# Refining a helical minibinder against a bacterial V-type ATPase F subunit

A lone phenylalanine is the only aromatic residue in this binding site on the F subunit of a bacterial vacuolar H+-transporting two-sector ATPase. It sits on a helix, beside strands rich in aliphatic side chains.

Target sequence: MKVLVIGHPEAVLGFSLTGVRGQAASTAEEVNQALDDALASKETGIILVTQDVAGLIQPRMDDLKLHSTIPLVVEIPSPAGVSADQPSLGEIVLRAIGIKL

Starting binder: MSSKFEKYIEALESLKEEYKEALKEGDKEKAQEIVDEFADVVEEALSSDIDESQFIAIKEIVKDFFEYAFIKIFN

This is the structural model for those sequences.
């Protein structure tokens, strides 16, 4: 079974560095399409959706979180929720890559 | 709580520790293998005869596992 994260491109990039496969989605239509593809797949066991894009389709997210078991649908914290005074997602990713080296 | 369910939880906790080690070493390929194995154990557990409280526990373990990855990169 595989794990798929759905979120903005920056979140997908960040999760790829930790071994988590991703599908970028920024609009309600794109999030719904990514969910449709993942739910139709027999290989996806866990779908992670970042809270910022989950909010675009929250009624569907609430339903999936409660009722889907395989795949399991889980909402996770979103990088886009960072305030103006906090480092951007891009800065966080660059630091993580730099530390690795 | 059944001994079978306890074995699934123990396996998920062990994979979380292996995942932490792979991330510390920067071994992305190993991290991806552990993520795939984690999903296999979750699917097996959710396919077994579990109750609602066990389902909720698995969801919390899954959230915790992937929130660790989030914190390492985004915070």
């Amino acid at each position: 079974m595989k794990v798929l994260v759905i979120g903005h491109p920056e979140a997908v990039l960040g999760f790829s560095l930790t071994g988590v496969r991703g599908q970028a989605a920024s609009t309600a239509e794109e999030v719904n399409q990514a969910l449709d593809d993942a739910l139709a797949s027999k290989e996806t066991g866990i779908i992670l959706v970042t809270q910022d894009v989950a909010g675009l389709i929250q009624p569907r997210m609430d339903d999936l979180k409660l009722h889907s078991t395989i795949p399991l649908v889980v909402e996770i914290p979103s990088p886009a929720g960072v305030s103006a005074d906090q480092p951007s997602l891009g800065e966080i990713v660059l630091r993580a890559i730099g530390i690795k080296l | 709580m059944s001994s079978k369910f306890e074995k699934y939880i123990e396996a998920l906790e062990s994979l979380k520790e292996e995942y932490k080690e792979a991330l510390k070493e920067g071994d992305k390929e190993k991290a991806q293998e552990i993520v795939d194995e984690f999903a296999d154990v979750v699917e097996e557990a959710l396919s077994s005869d579990i109750d609602e409280s066990q389902f909720i526990a698995i969801k919390e373990i899954v959230k915790d596992f992937f929130e660790y990855a989030f914190i390492k990169i985004f915070n």

All structures and all changes in binding described here were computed, and none was checked by experiment.

The 75-residue binder began with three helices at the interface. Helix 1 hydrogen-bonded to target Thr18 through Tyr19, helix 2 ran past target Arg21, Lys2 and Ile46, and helix 3 stretched from target Leu72 to Phe15. Each round made two binder replacements in the best design so far and was compared with it.

## Round 1: A31S+F55H

A31S+F55H left computed binding about the same. Ser31 in helix 2, like the alanine, only grazed target Thr18 and Gly19. In helix 3, Phe55 had rested on target Thr69 and Leu72, which the smaller, more polar histidine scarcely reached. That ring contact appeared dispensable, and the starting design was kept.

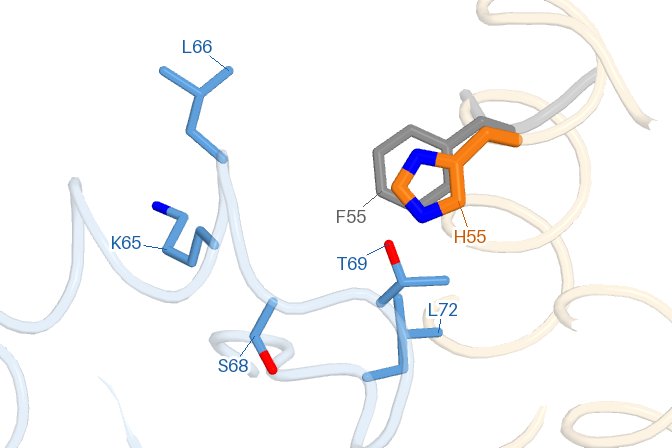
F55H near target Thr69 and Leu72, with the old side chain gray, the new one orange and target residues blue. Throughout, dashed lines are the polar contacts of just the one model drawn; only those that persist from model to model count as bonds in the text.

## Round 2: L23M+V35H

With L23M+V35H, computed binding went down. Leu23 in helix 1 had leaned on target Thr18, but methionine made no lasting contact. In helix 2, His35 met target Thr18 and Val20 in place of valine's partner, Val3. Binder Tyr19 also lost its hydrogen bonds to Thr18, so the pair, which was dropped, may have disturbed a polar anchor.

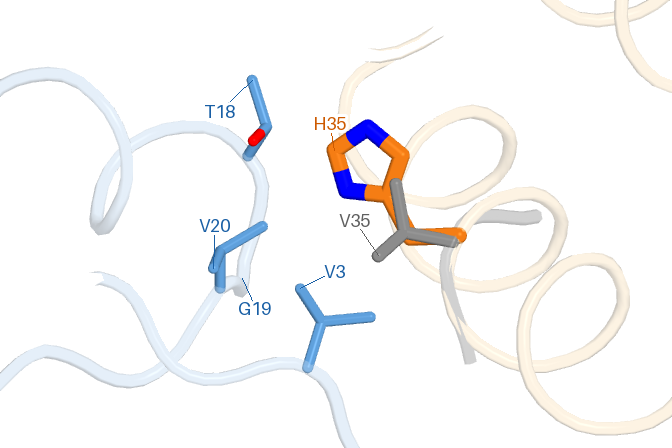
V35H among target Val3, Thr18, Gly19 and Val20.

## Round 3: K28E+F70L

K28E+F70L was expected neither to help nor to hurt. Glu28 in helix 2 settled against target Leu17, which lysine had only brushed. In helix 3, Leu70 kept the phenylalanine's contacts with target Phe15 and Pro77 and traded Ser78 and Pro79 for Val82. An aliphatic side chain seemed adequate there, but the pair was not kept.

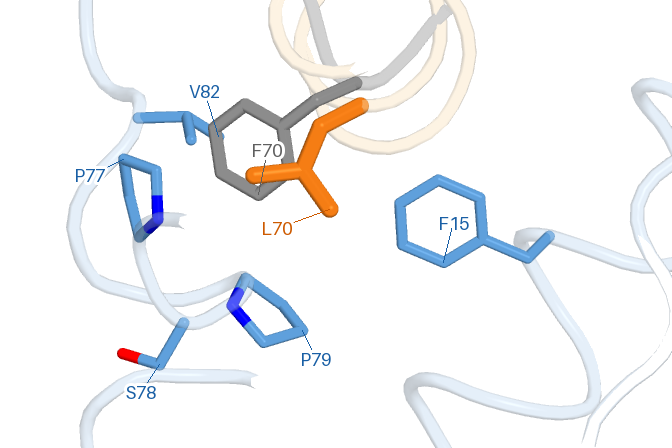
F70L with target Phe15, Pro77, Ser78, Pro79 and Val82.

## Round 4: E43D+L46I

Computed binding held level after E43D+L46I, both in helix 2. The shorter Asp43 still lay against target Met1 and Ile70, while Ile46 kept leucine's contact with target Leu72 and added Thr69. These replacements preserved charge and hydrophobicity, and the starting design stayed.

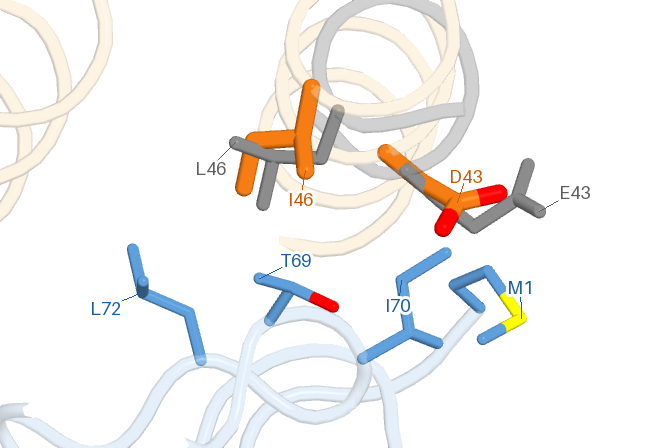
L46I and E43D beside target Met1, Thr69, Ile70 and Leu72.

## Round 5: E43D+A69I

E43D+A69I made no real difference to computed binding. Asp43 behaved as before. In helix 3, Ile69 pressed on target Phe15, which alanine had hardly reached, but binder Phe66 lost contact with target Val20. The added bulk may have traded one contact for another, and it was not kept.

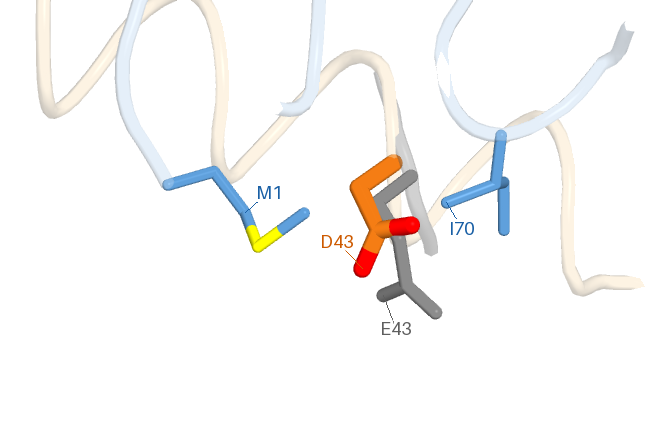
E43D next to target Met1 and Ile70.

## Round 6: M1S+Q32E

Computed binding went up with M1S+Q32E. Binder residue 1 had no stable target contact in either form. In helix 2, Gln32 had lain against target Gly19 and Arg21; Glu32 stayed on Gly19 and formed a salt bridge with Arg21. Nearby, binder Asp40 exchanged a hydrogen bond to the backbone of target Met1 for a salt bridge with Lys2.

Glutamate adds a negative charge to nearly the same shape as glutamine, which suits a neighboring arginine. That is the likeliest explanation, although Q32E was never tested alone. This became the best design so far.

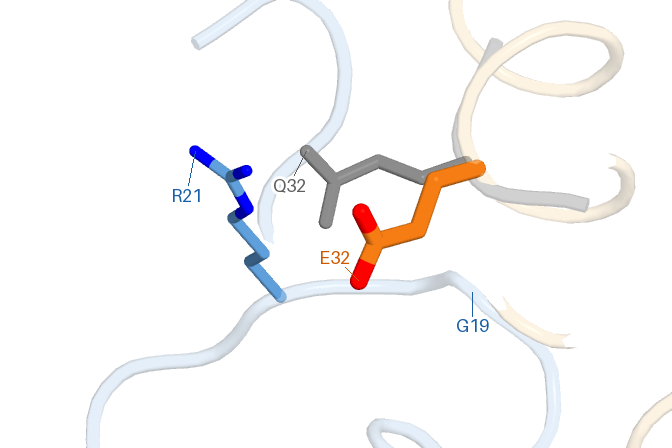
Q32E facing target Gly19 and Arg21.

## Round 7: L46M+K63R

L46M+K63R brought no appreciable change in computed binding. Met46 added target Thr69 to leucine's contacts with Ile70 and Leu72. In helix 3, Arg63 lay on target Val74 as lysine had, plausibly because both offer a long aliphatic stem. Neither was carried forward.

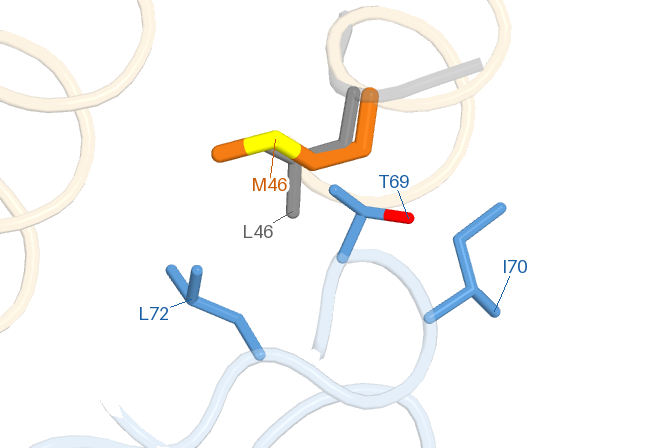
L46M by target Thr69, Ile70 and Leu72, with the old binder overlaid on the new pose.

## Round 8: F38W+I58A

F38W+I58A was expected to hurt. Trp38 in helix 2 touched target Ile46 just as phenylalanine had, and position 58 in helix 3 only skimmed target Leu72 before and after. Binder Leu46 lost target Ile70, but the contacts explain little. A larger ring or a truncated isoleucine may have upset the binder's own packing, and the pair was discarded.

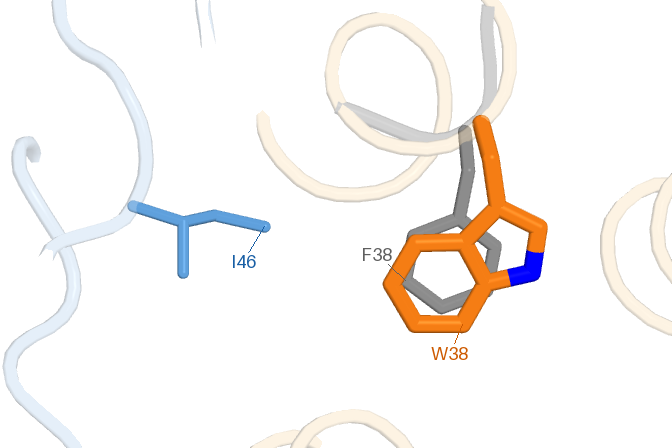
F38W against target Ile46.

## Round 9: I58P+N75S

Computed binding fell sharply with I58P+N75S. Pro58 lost isoleucine's faint contact with target Leu72, and terminal Ser75 lost asparagine's with target Arg95. Binder Phe55 and Leu46 also came away from target Leu72 and Ile70, respectively. Proline lacks the backbone NH that a helix uses for hydrogen bonding, so distortion of helix 3 is a plausible cause. Both replacements were dropped.

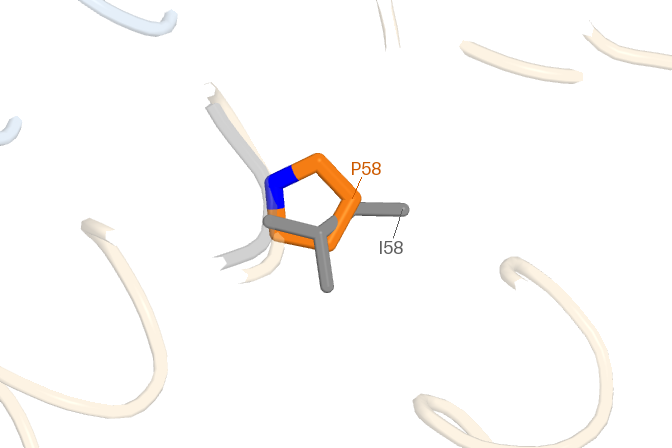
I58P with the old binder overlaid on the new pose and no target residue near enough to draw.

## Round 10: F55K+I73V

After F55K+I73V, computed binding was essentially unchanged. Lys55 gave up phenylalanine's contacts with target Thr69 and Leu72, again suggesting that the ring was optional. Near the end of helix 3, the shorter Val73 retained target Gly14 and Thr18 but lost Phe15. The pose shifted, and the round 6 design stayed.

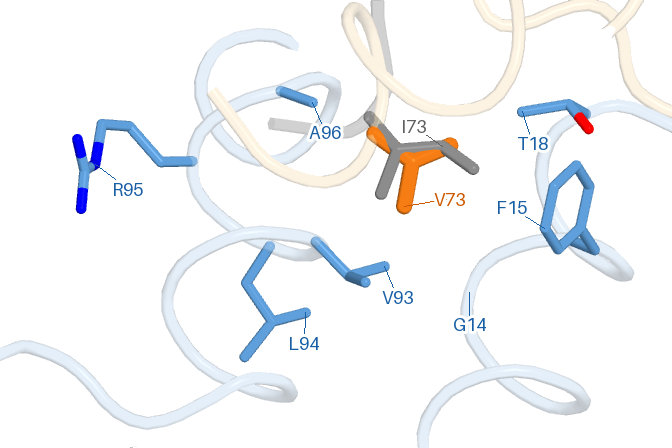
I73V with target Gly14, Phe15, Thr18 and Val93 through Ala96.

## Round 11: E32S+L46Y

E32S+L46Y sent computed binding down. Ser32 still touched target Gly19 but, short and uncharged, could not keep the salt bridge to Arg21. Tyr46 added target Thr69 to leucine's contacts, as methionine had. The lost charge pair fits round 6, though the bulky tyrosine may also have contributed. The pair was set aside.

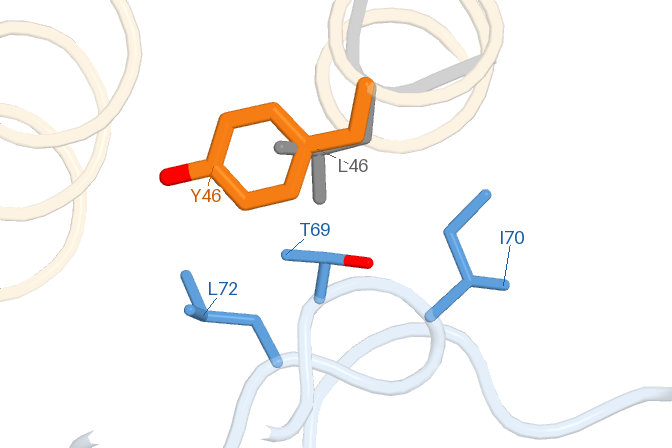
L46Y alongside target Thr69, Ile70 and Leu72.

## Round 12: F55E+N75G

No shift in computed binding stood out for F55E+N75G. Glu55 replaced the ring's packing on target Thr69 and Leu72 with a hydrogen bond to Thr69. Gly75, like asparagine, merely brushed target Arg95. Position 55 had now tolerated histidine and both charges, but the best design so far kept its phenylalanine and its asparagine at 75.

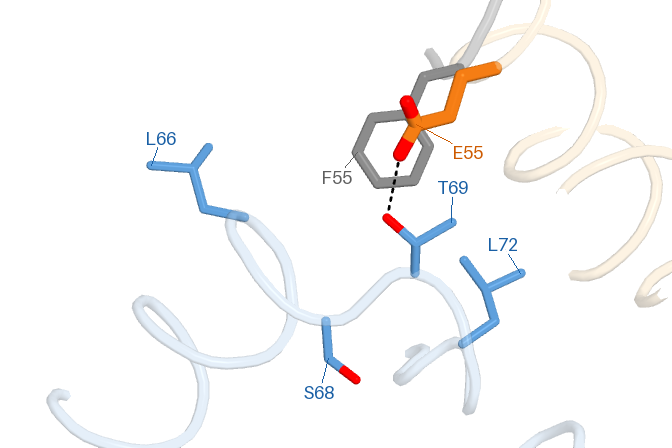
F55E near target Leu66, Ser68, Thr69 and Leu72.

## Round 13: S1M+I50D

S1M+I50D was expected to hurt. Neither loop position held a target contact before or after, yet the pose moved and binder Asp40 lost its salt bridge to target Lys2. Direct contacts at these positions offer no explanation. Ile50 may support the turn between helices 2 and 3, but an effect of restoring the binder's methionine cannot be excluded. Neither was kept.

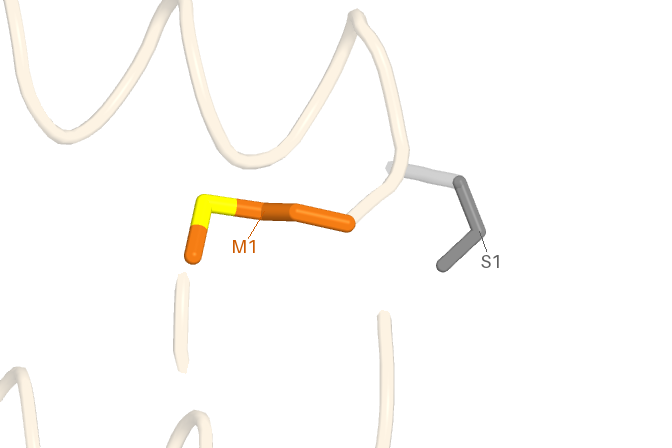
S1M with the old binder overlaid on the new pose and no target residue within drawing range.

## Round 14: F66Y+F74Y

With F66Y+F74Y, both in helix 3, computed binding went down steeply. Phe66 had sat on target Val3, Val20 and Leu48; tyrosine kept these and added Ile46. Tyr74 lost phenylalanine's contact with target Pro79, the pose shifted, and binder Phe38 left target Ile46. A hydroxyl at 66 would face hydrocarbon side chains that cannot hydrogen-bond with it, a plausible cost. The pair was rejected.

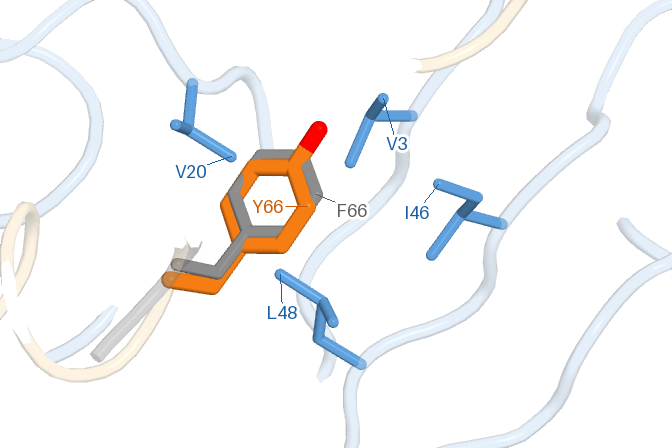
F66Y among target Val3, Val20, Ile46 and Leu48.

## Round 15: D36N+F74Y

D36N+F74Y left computed binding roughly where it was. Asp36 in helix 2 had rested against target Lys2, whereas neutral Asn36 only skimmed Met1 and Lys2. This time Tyr74 stayed on target Pro79, despite a shifted pose. The pair was not kept, but tolerance of F74Y here points to F66Y as the likelier problem in round 14.

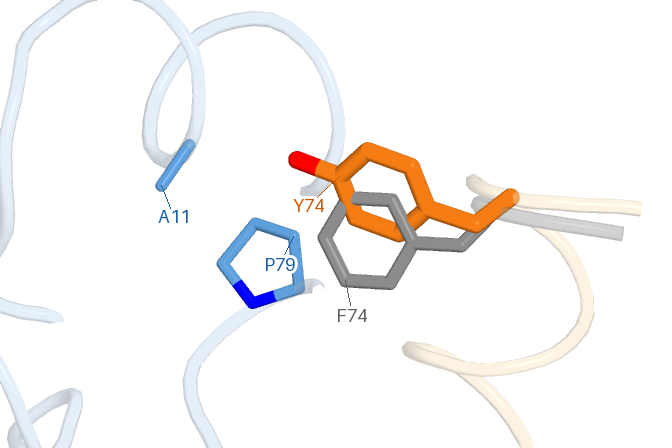
F74Y near target Ala11 and Pro79, with the old binder overlaid on the new pose.

## Round 16: E67S+A69G

The expected effect of E67S+A69G was negligible. Both shortened side chains in helix 3: Ser67 loosened glutamate's contact with target Pro77, and Gly69 gave up alanine's packing on target Phe15 and Thr18. The pose shifted, and binder Glu43 gained a salt bridge with target Lys2, possibly compensating. The round 6 design remained.

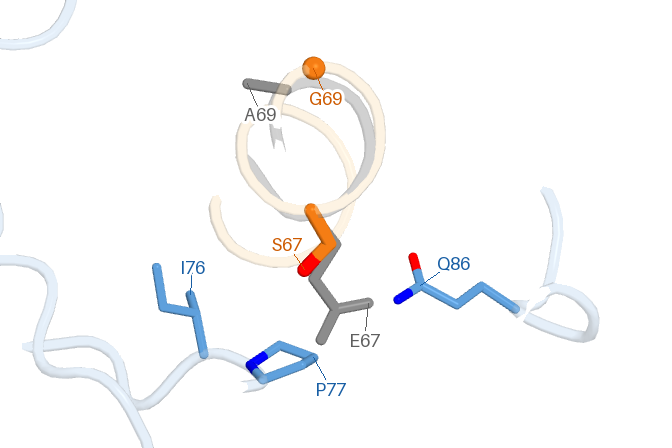
E67S and A69G with target Ile76, Pro77 and Gln86, the old binder overlaid on the new pose.

## Round 17: S47L+F70Y

Computed binding stayed about level with S47L+F70Y. Leu47 in helix 2 made fuller contact with target Ile70 than serine had. Tyr70 kept target Phe15, Ser78 and Pro79 but lost Pro77. A hydroxyl seemed acceptable beside this target loop, perhaps because it is more polar than the surroundings of position 66. Neither replacement was retained.

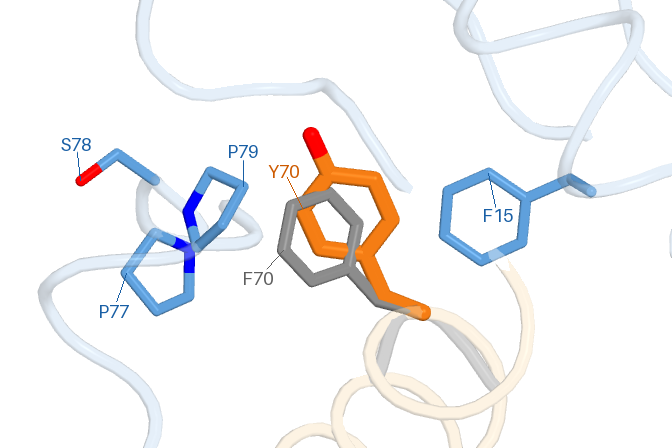
F70Y with target Phe15, Pro77, Ser78 and Pro79.

## Round 18: K28V+E43S

K28V+E43S, both in helix 2, was expected to help. Val28 packed against target Leu17, which lysine had only grazed, and Ser43 touched target Met1 where glutamate had touched Ile70. Binder Asp36 now formed salt bridges with target Lys2 and Arg21, while Asp40 lost its bridge to Lys2.

Valine suits a leucine neighbor, but Glu28 had also reached Leu17 in round 3 without a gain. The benefit could reflect better-matched nonpolar surfaces, the rearranged charge pairs or both. The two replacements were kept together.

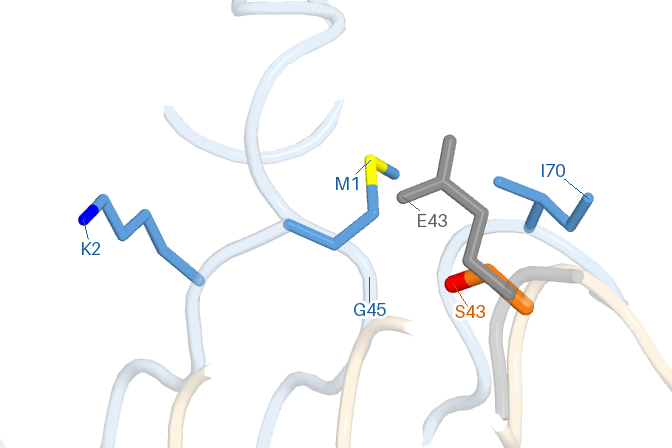
E43S near target Met1, Lys2, Gly45 and Ile70.

## The resulting design

The best design overall carried M1S+K28V+Q32E+E43S. Its computed binding was far above that of the start, and its interface was predicted with confidence.

Final binder: SSSKFEKYIEALESLKEEYKEALKEGDVEKAEEIVDEFADVVSEALSSDIDESQFIAIKEIVKDFFEYAFIKIFN

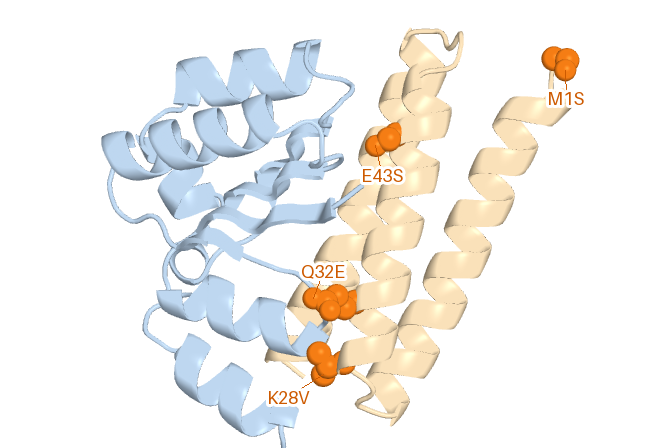
The final complex, with the target pale blue, the binder pale orange and side chains that differ from the start as orange spheres.

## What this target wants from a binder

The predictions favor a nonpolar center with acidic residues along one edge. Binder Phe66 covered target Val3, Val20, Ile46 and Leu48, supported by Val35, Phe38, Val42 and Val62. Binder Ala69, Phe70 and Ile73 met target Phe15, with some latitude in side chain. At target Thr18, the predictions favor keeping the hydrogen bonds from Tyr19 and the packing of Leu23.

On helix 2, they favor glutamate at 32 facing target Arg21, and valine at 28 beside target Leu17 together with serine at 43. Asp36 added salt bridges, although asparagine was tolerated earlier. Position 55 accepted varied chemistry, and position 46 accepted leucine, isoleucine or methionine.

The models argue most strongly against a hydroxyl at 66 and proline at 58. They also counsel caution with histidine at 35, tryptophan at 38, losing the charge at 32, and replacing Ile50 or Ile58, which may support the fold. Because replacements came in pairs, these individual assignments remain inferences.